Reshaping a minibinder against RsfS

The starting design was a 69-residue minibinder that laid two helices against RsfS, the bacterial ribosomal silencing factor. Every structure and binding effect described here comes from computation rather than measurement.

Target sequence: MKRSHGKQGETKKVKEISALEKALLCAQVAAAHKAEDPTIYQVDEIITYTDYVVICAGRSTRHVQGITGYIEEALVQRRVKPMGVEGLTEGHWVLLDFNDVIVHVFYQPMRAFYDLEGLWFEARQIEFPETGGAD

Starting design: MAGERKLQISRFTADYLLNLYKELKEAGLKKHQKKVLEKMMKFLNSKKDVMPDAEEVIKEVKEELKKIN

Predicted starting complex, target first:
Amino acid sequence: MKRSHGKQGETKKVKEISALEKALLCAQVAAAHKAEDPTIYQVDEIITYTDYVVICAGRSTRHVQGITGYIEEALVQRRVKPMGVEGLTEGHWVLLDFNDVIVHVFYQPMRAFYDLEGLWFEARQIEFPETGGAD
Amino acid sequence: MAGERKLQISRFTADYLLNLYKELKEAGLKKHQKKVLEKMMKFLNSKKDVMPDAEEVIKEVKEELKKIN
């Protein structure tokens, strides 16, 4: 007889996607919505605070807000809600905390100004397929 | 709207950077420590007008930077 009630509860069915899958989804959605240079850094061998950091930029503060919204929407469809969202109203530096993935959406000049990526100079970058190649 | 003050930049981002610093310090990664403190300085200076304790935190970051050198 199927023992779905106990087994499903123990396996935490609702959060089946991995940290890597979350990071890939964030970067791919950002790219699909014309974010500039979405990049995934694997940081789990450097710190324990999170596993992946995704960084991208928008061409305007409204574009930053739009990119953020699409990322949140995509993750919610996979039953992943952010633990926190900061900076969205200003649209200069948005931080999305999905726990094992942290997403940074910068207004383009602010990405260069803060150079947060320089912190991850030794991290492995994760390649991901870009699906919206039709310009 | 009692209690609605000027939109305060959340300490969430500052706390994020601080937690990174603490982990990098525990790991003994001095180059990473220096880099994160420098980025904290840029963030805090950019938010002085909207983060009430930014000046106090800036002072602490400067002291930590001296210890690394």
């Amino acid at each position: 007889m199927k023992r779905s009630h106990g087994k499903q509860g123990e396996t935490k069915k609702v959060k089946e996607i991995s940290a890597l899958e979350k990071a890939l989804l964030c970067a791919q959605v950002a790219a699909a919505h014309k974010a500039e240079d979405p990049t995934i850094y694997q940081v789990d061998e450097i710190i324990t605070y999170t596993d992946y950091v995704v960084i991208c930029a928008g061409r305007s503060t409204r574009h930053v807000q739009g990119i953020t919204g699409y990322i949140e929407e995509a993750l919610v469809q996979r039953r992943v809600k952010p633990m926190g969202v900061e900076g969205l109203t200003e649209g200069h530096w948005v931080l999305l905390d999905f726990n094992d993935v942290i997403v940074h959406v910068f207004y383009q000049p602010m990405r260069a100004f803060y150079d947060l990526e320089g912190l991850w100079f030794e991290a492995r970058q994760i390649e991901f397929p870009e699906t919206g190649g039709a310009d | 709207m009692a209690g609605e003050r000027k939109l305060q930049i959340s300490r969430f981002t500052a706390d994020y950077l601080l937690n990174l610093y603490k982990e990098l310090k525990e790991a003994g990664l001095k180059k990473h420590q220096k880099k994160v403190l420098e980025k904290m300085m840029k963030f805090l200076n950019s938010k002085k007008d909207v983060m009430p304790d930014a000046e106090e935190v800036i002072k602490e970051v400067k002291e930590e930077l001296k210890k690394i050198n």

The binder's first helix lay across the target's strands and a neighboring loop, with F12, T13 and Y16 on the strands and E23 against target residues I47 to Y49. Its second helix followed the target from F113 to E122, making contact through K31, H32, K35, K39, K42, F43 and S46. Each new design was made from the running best, initially this one, and compared with it. All mutations were in the binder.

Design 1. E23Q+K42R was predicted to weaken binding sharply. E23 had hydrogen-bonded to the backbone of target T48 and Y49, while K42 had bonded to the backbone of target F113. The variant had no reliable placement. Backbone NH groups suit a carboxylate, so glutamine may have been a poor substitute, though R42 could also have been responsible.

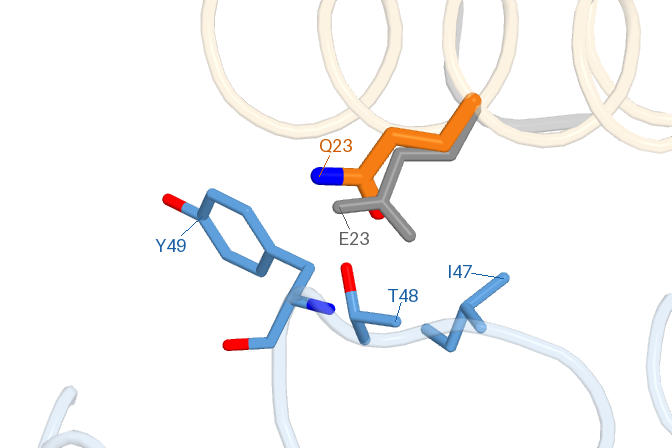
E23Q laid onto the earlier pose near target I47, T48 and Y49, with the old side chain gray, the new one orange and target residues blue. Throughout, dashed lines are the polar contacts of just the one model drawn; the text goes by what most predictions agree on, which may be fewer bonds.

Design 2. With F12S+H32Y, computed binding fell steeply. F12 had rested on target G84, E86 and L95, and H32 on target L119, F121 and E122. Serine removed a broad nonpolar surface and tyrosine added bulk, either of which might explain why no convincing complex emerged.

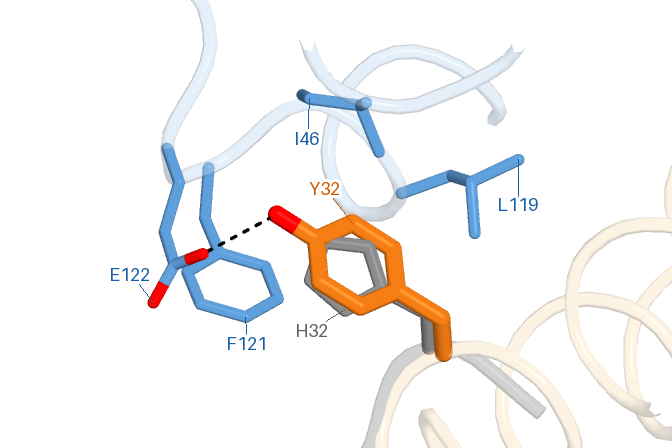
H32Y beside target I46, L119, F121 and E122.

Design 3. Predicted affinity was lower for H32R+S46Y. R32 formed a salt bridge with target E122 and bonded to the L119 backbone, but neither it nor binder K31 retained contact with target F121. Y46 traded serine's hydrogen bond to target Y114 for one to H92. The new contacts apparently did not repay the losses.

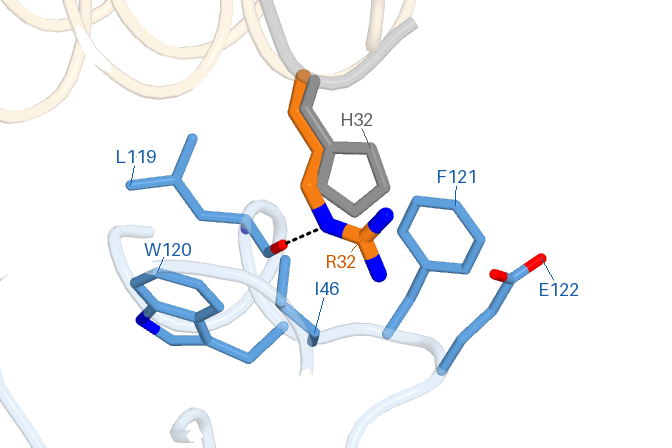
H32R among target I46, L119, W120, F121 and E122.

Design 4. T13I left computed binding about the same. Threonine had touched target W93; isoleucine also reached E86 and L95, and its backbone bonded to E86. This first-helix position seemed to accept either branched side chain, and the starting design remained the running best.

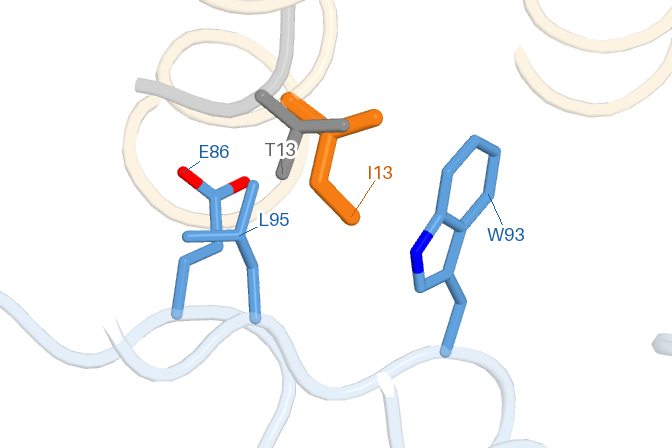
T13I against target E86, W93 and L95.

Design 5. S10R+N19Y was expected to be a weaker binder. S10, in a loop, had hydrogen-bonded to target E86, whereas arginine found no lasting partner. The binder also shifted pose: N19 had touched target Y49, but Y19 met L119 and the Y114 backbone. Those contacts belonged to a different, apparently less favorable arrangement.

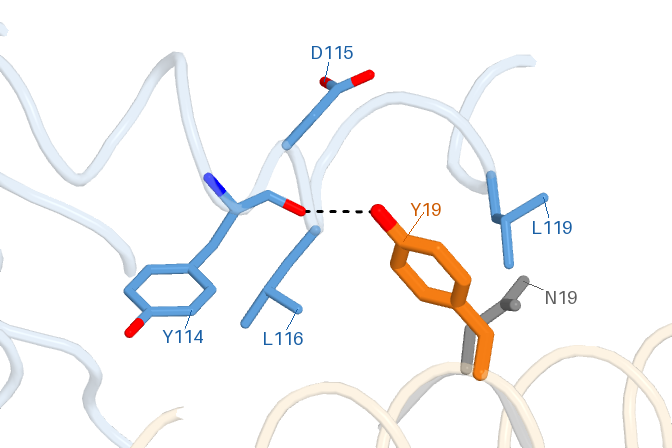
N19Y near target Y114, D115, L116 and L119, with the old binder laid onto the new pose.

Design 6. For Y16K+S46P, predicted affinity was far lower. Y16 had nestled among target Y49, L95, I102 and H104, hydrogen-bonding to the histidine, and S46 had bonded to target Y114. Lysine put a charge into a largely nonpolar site, and proline could have distorted the second helix. The resulting pose was too uncertain to interpret.

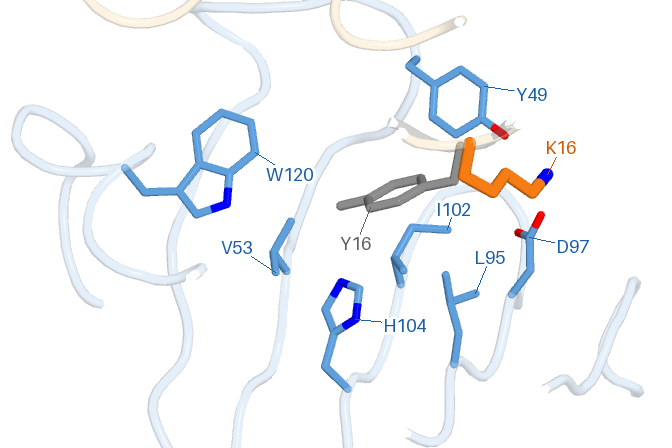
Y16K laid onto the earlier pose among target Y49, V53, L95, D97, I102, H104 and W120.

Design 7. Computed binding dropped a long way with V36W+K47H. V36 had only grazed target L119, and K47 had formed a salt bridge with target E90. No dependable pose was found. Tryptophan may have been too large for its place on the second helix, but its effect could not be separated from histidine's.

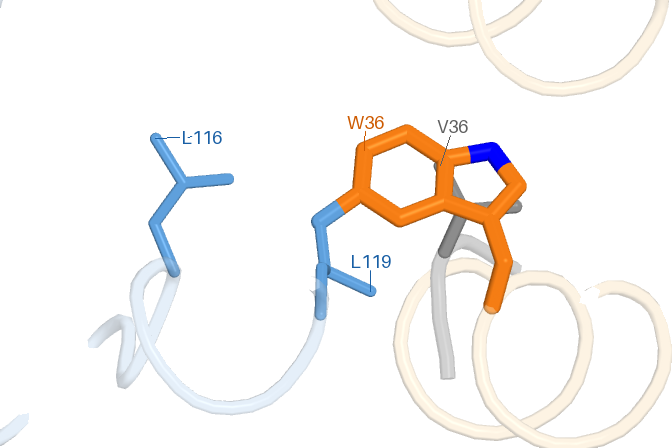
V36W beside target L116 and L119.

Design 8. L20F+V36G was expected to be a much weaker binder. L20 had leaned on target W120, with V36 just brushing L119. The variant failed to settle on the target, perhaps because phenylalanine crowded the tryptophan or because glycine loosened the second helix.

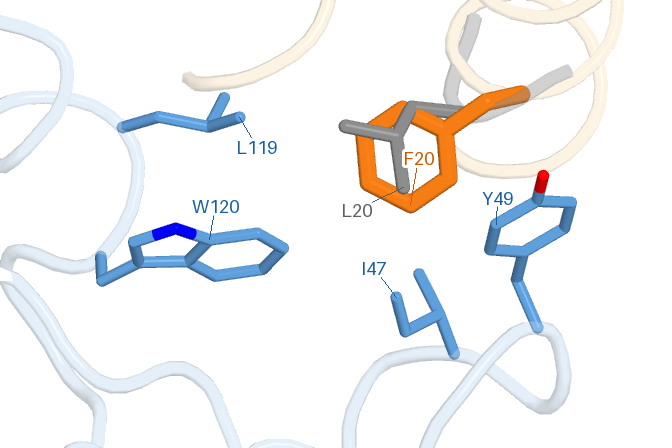
L20F laid onto the earlier pose near target I47, Y49, L119 and W120.

Design 9. L7Y+L20R was predicted to weaken binding greatly. L7 sat in a loop with no regular target partner, while L20 supplied nonpolar packing against target W120. Burying arginine's charge there was a plausible cause, although the pair gave no trustworthy pose in which to check.

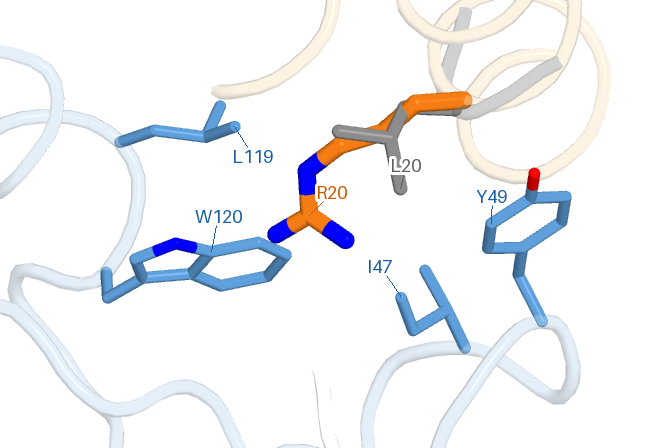
L20R laid onto the earlier pose near target I47, Y49, L119 and W120.

Design 10. K39D lowered predicted affinity. From the second helix, lysine had bonded to the backbone of target Y114 and D115 and lain against L116 and L119. With aspartate, the binder adopted another pose, where D39 only skimmed target Y49. A short acid probably could not serve a site lined by backbone carbonyls and the acidic D115.

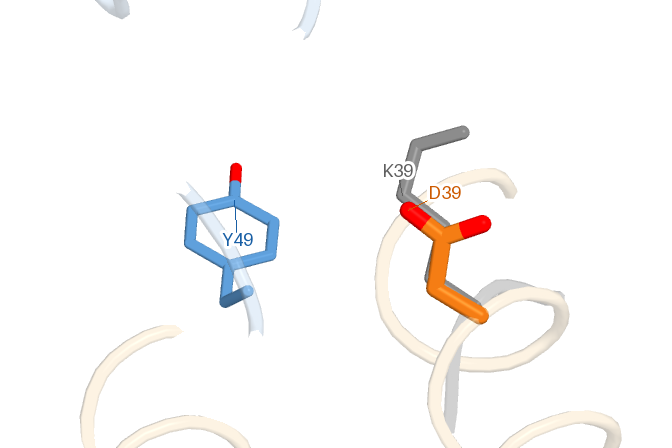
D39 of the K39D variant near target Y49, with the old binder laid onto the new pose.

Design 11. With I9S+K39R, computed binding went up. Loop position 9 had no persistent target contact before or after. R39 kept a hydrogen bond to the target D115 backbone, added a salt bridge with its side chain, and packed against L116 and G118. Arginine's broad charged tip offered a plausible explanation, though it was not tested alone. Both mutations entered the running best.

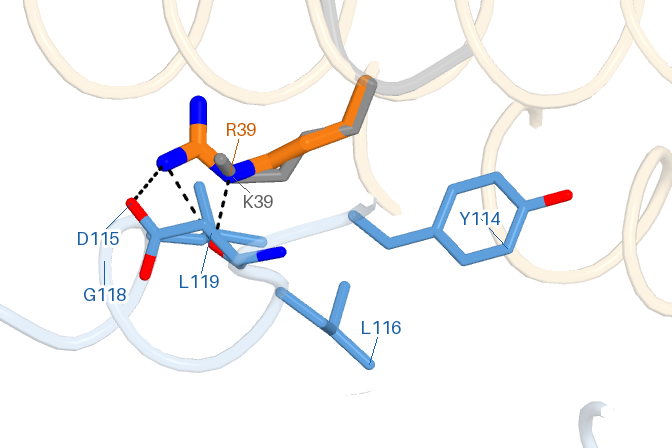
K39R alongside target Y114, D115, L116, G118 and L119.

Design 12. Predicted affinity plunged with K31P+K35E. Both lysines had lain against target F121, and K35 had also touched L119. The variant had no credible pose. Proline may have disrupted the second helix, and glutamate brought negative charge toward an already acidic stretch of the target.

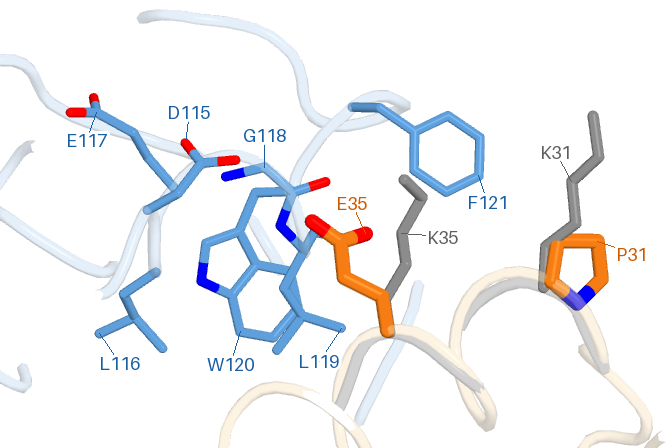
K31P and K35E laid onto the earlier pose near target D115, L116, E117, G118, L119, W120 and F121.

Design 13. T13S+Y16R was expected to bind far more weakly. In the running best, T13 hydrogen-bonded to target E86 and packed on W93 and L95, next to the site filled by Y16. The variant could not be placed with confidence. Both attempts to replace Y16 with a basic residue had now fared badly, suggesting that the ring mattered, although each came with another mutation.

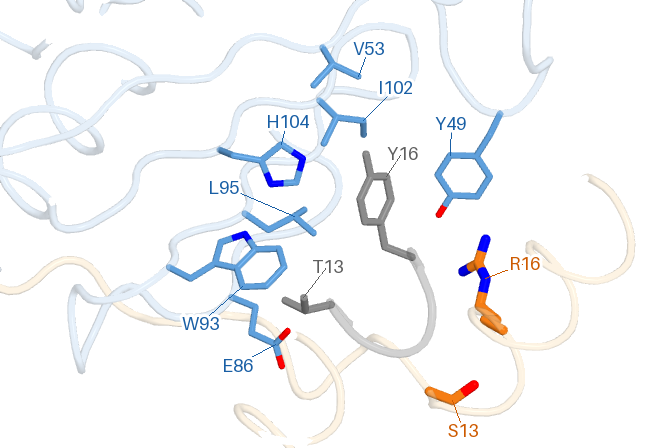
T13S and Y16R laid onto the earlier pose near target Y49, V53, E86, W93, L95, I102 and H104.

Design 14. L24M+R39K made little difference to predicted affinity. L24 had touched only target I47, whereas methionine also reached L119 and W120. Returning to lysine at 39 lost the salt bridge with target D115 and restored a bond to the Y114 backbone. A gain and a loss may have cancelled, and neither mutation was kept.

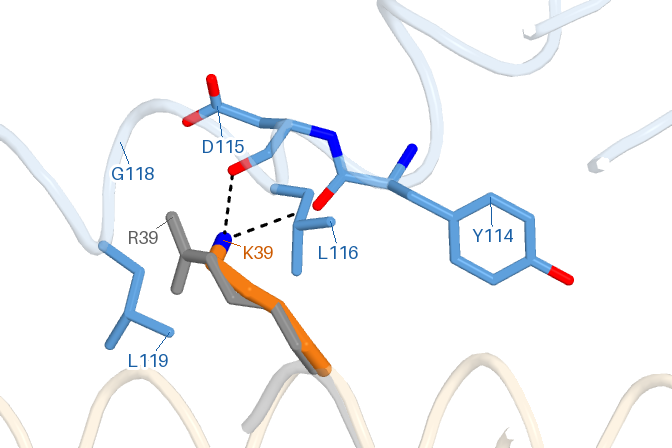
R39K alongside target Y114, D115, L116, G118 and L119.

Design 15. H32N was predicted to weaken binding. Histidine had packed against target I46, L119 and F121. Asparagine kept only the F121 packing, while hydrogen-bonding to E122 and the L119 backbone. Those bonds may not have compensated for the smaller contact surface.

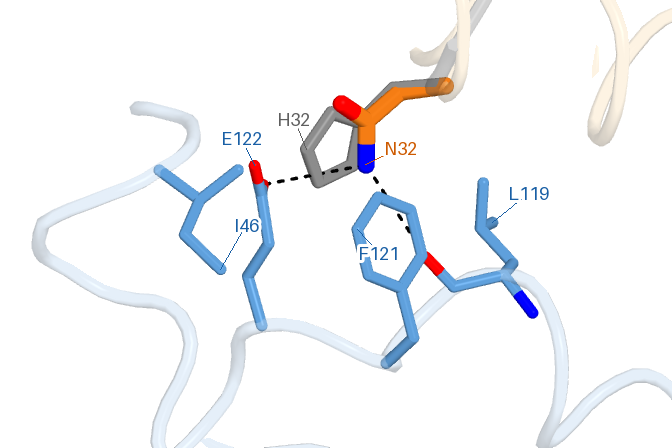
H32N among target I46, L119, F121 and E122.

Design 16. L24F was predicted to strengthen binding. Where leucine had met target I47 alone, phenylalanine spanned I47, L119 and W120. The ring probably filled this hydrophobic patch more completely, outweighing the lost contacts of binder L20 with target Y49 and binder H32 with target L119. This became the running best.

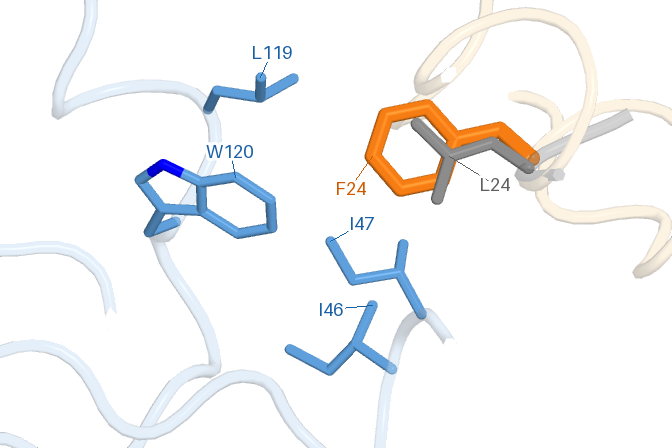
L24F against target I46, I47, L119 and W120.

Design 17. H32N, now alongside F24, sent computed binding down. Histidine had touched target F121 and hydrogen-bonded to E122. Asparagine retained F121 but exchanged E122 for a bond to the L119 backbone, and binder R11 lost its backbone bond to target E86. The trade appeared unfavorable, and the histidine stayed.

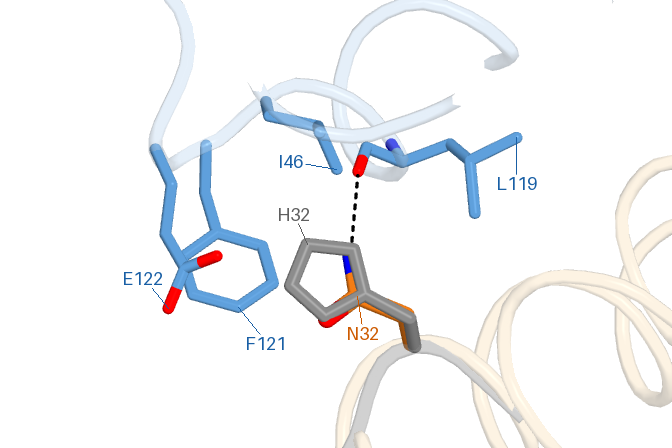
H32N in the F24 design, near target I46, L119, F121 and E122.

Design 18. Predicted affinity was higher with H32N+K47E. N32 made the same contacts as in design 17, so the difference pointed to K47E, at least in combination with N32. Yet glutamate gave up lysine's salt bridge with target E90 and gained no steady partner. Elsewhere, binder R11 replaced its backbone bond to target E86 with a salt bridge. That may have helped, but the contacts did not clearly explain the gain. Both mutations were carried forward.

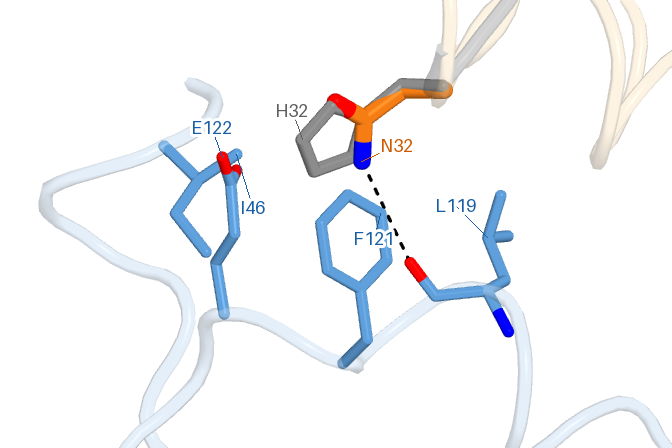
H32N from the H32N+K47E design, near target I46, L119, F121 and E122.

Design 19. L17D+V36L brought a large fall in computed binding. L17 had lightly touched target W93 and L116, and V36 by now packed against L119. No stable placement was predicted. Aspartate may have disturbed the binder's own hydrophobic packing, or the longer leucine may have crowded the interface.

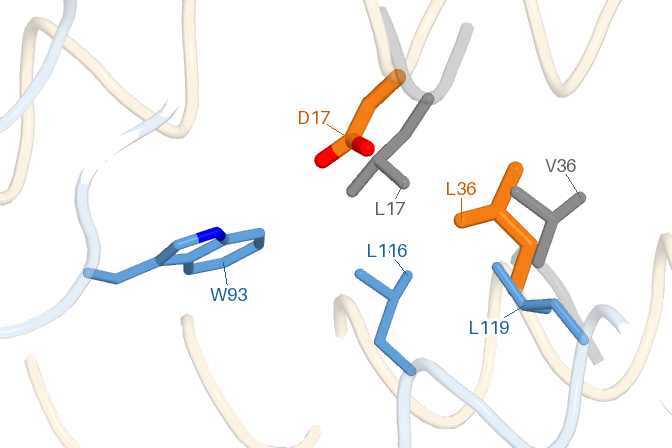
L17D and V36L near target W93, L116 and L119.

The overall best was design 18, which carried I9S+L24F+H32N+K39R+K47E. Its interface was modelled with confidence, and its predicted affinity was far higher than that of the starting design.

Final design: MAGERKLQSSRFTADYLLNLYKEFKEAGLKKNQKKVLERMMKFLNSEKDVMPDAEEVIKEVKEELKKIN

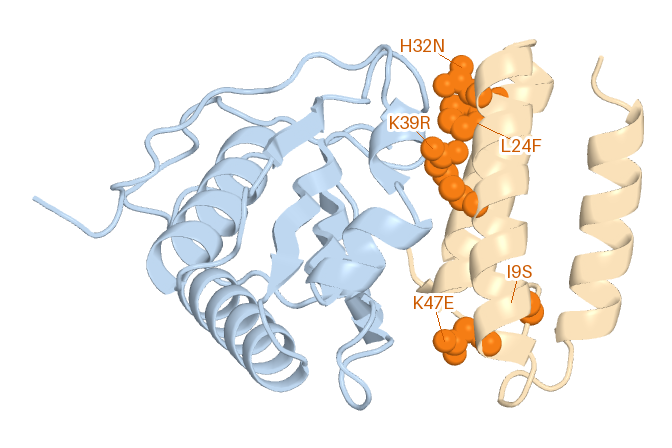
The final complex, with the target pale blue, the binder pale orange and side chains that differ from the start as orange spheres.

Against RsfS, the predictions favored nonpolar packing bordered by well-placed polar groups. On the binder's first helix, that meant Y16 among target Y49, L95, I102 and H104, leucine at 20 against target W120, and phenylalanine at 24 bridging target I47, L119 and W120. F12 and a branched residue at 13 covered the target's strands, R11 paired with target E86, and E23 held the backbone of target T48 and Y49.

On the second helix, the predictions favored a long basic side chain at 39 facing target D115, with valine at 36 beside target L119. K31 and K35 lay on target F121, while K42, F43 and S46 gathered around target Y114. Asparagine at 32 was favored only together with E47; on its own it fell behind histidine.

The clearest thing to avoid was an acid at 39. Charges at binder positions 16, 17 and 20, prolines in the second helix, and any tested replacement of V36 also accompanied large predicted losses, though always in pairs of mutations that left the individual causes uncertain.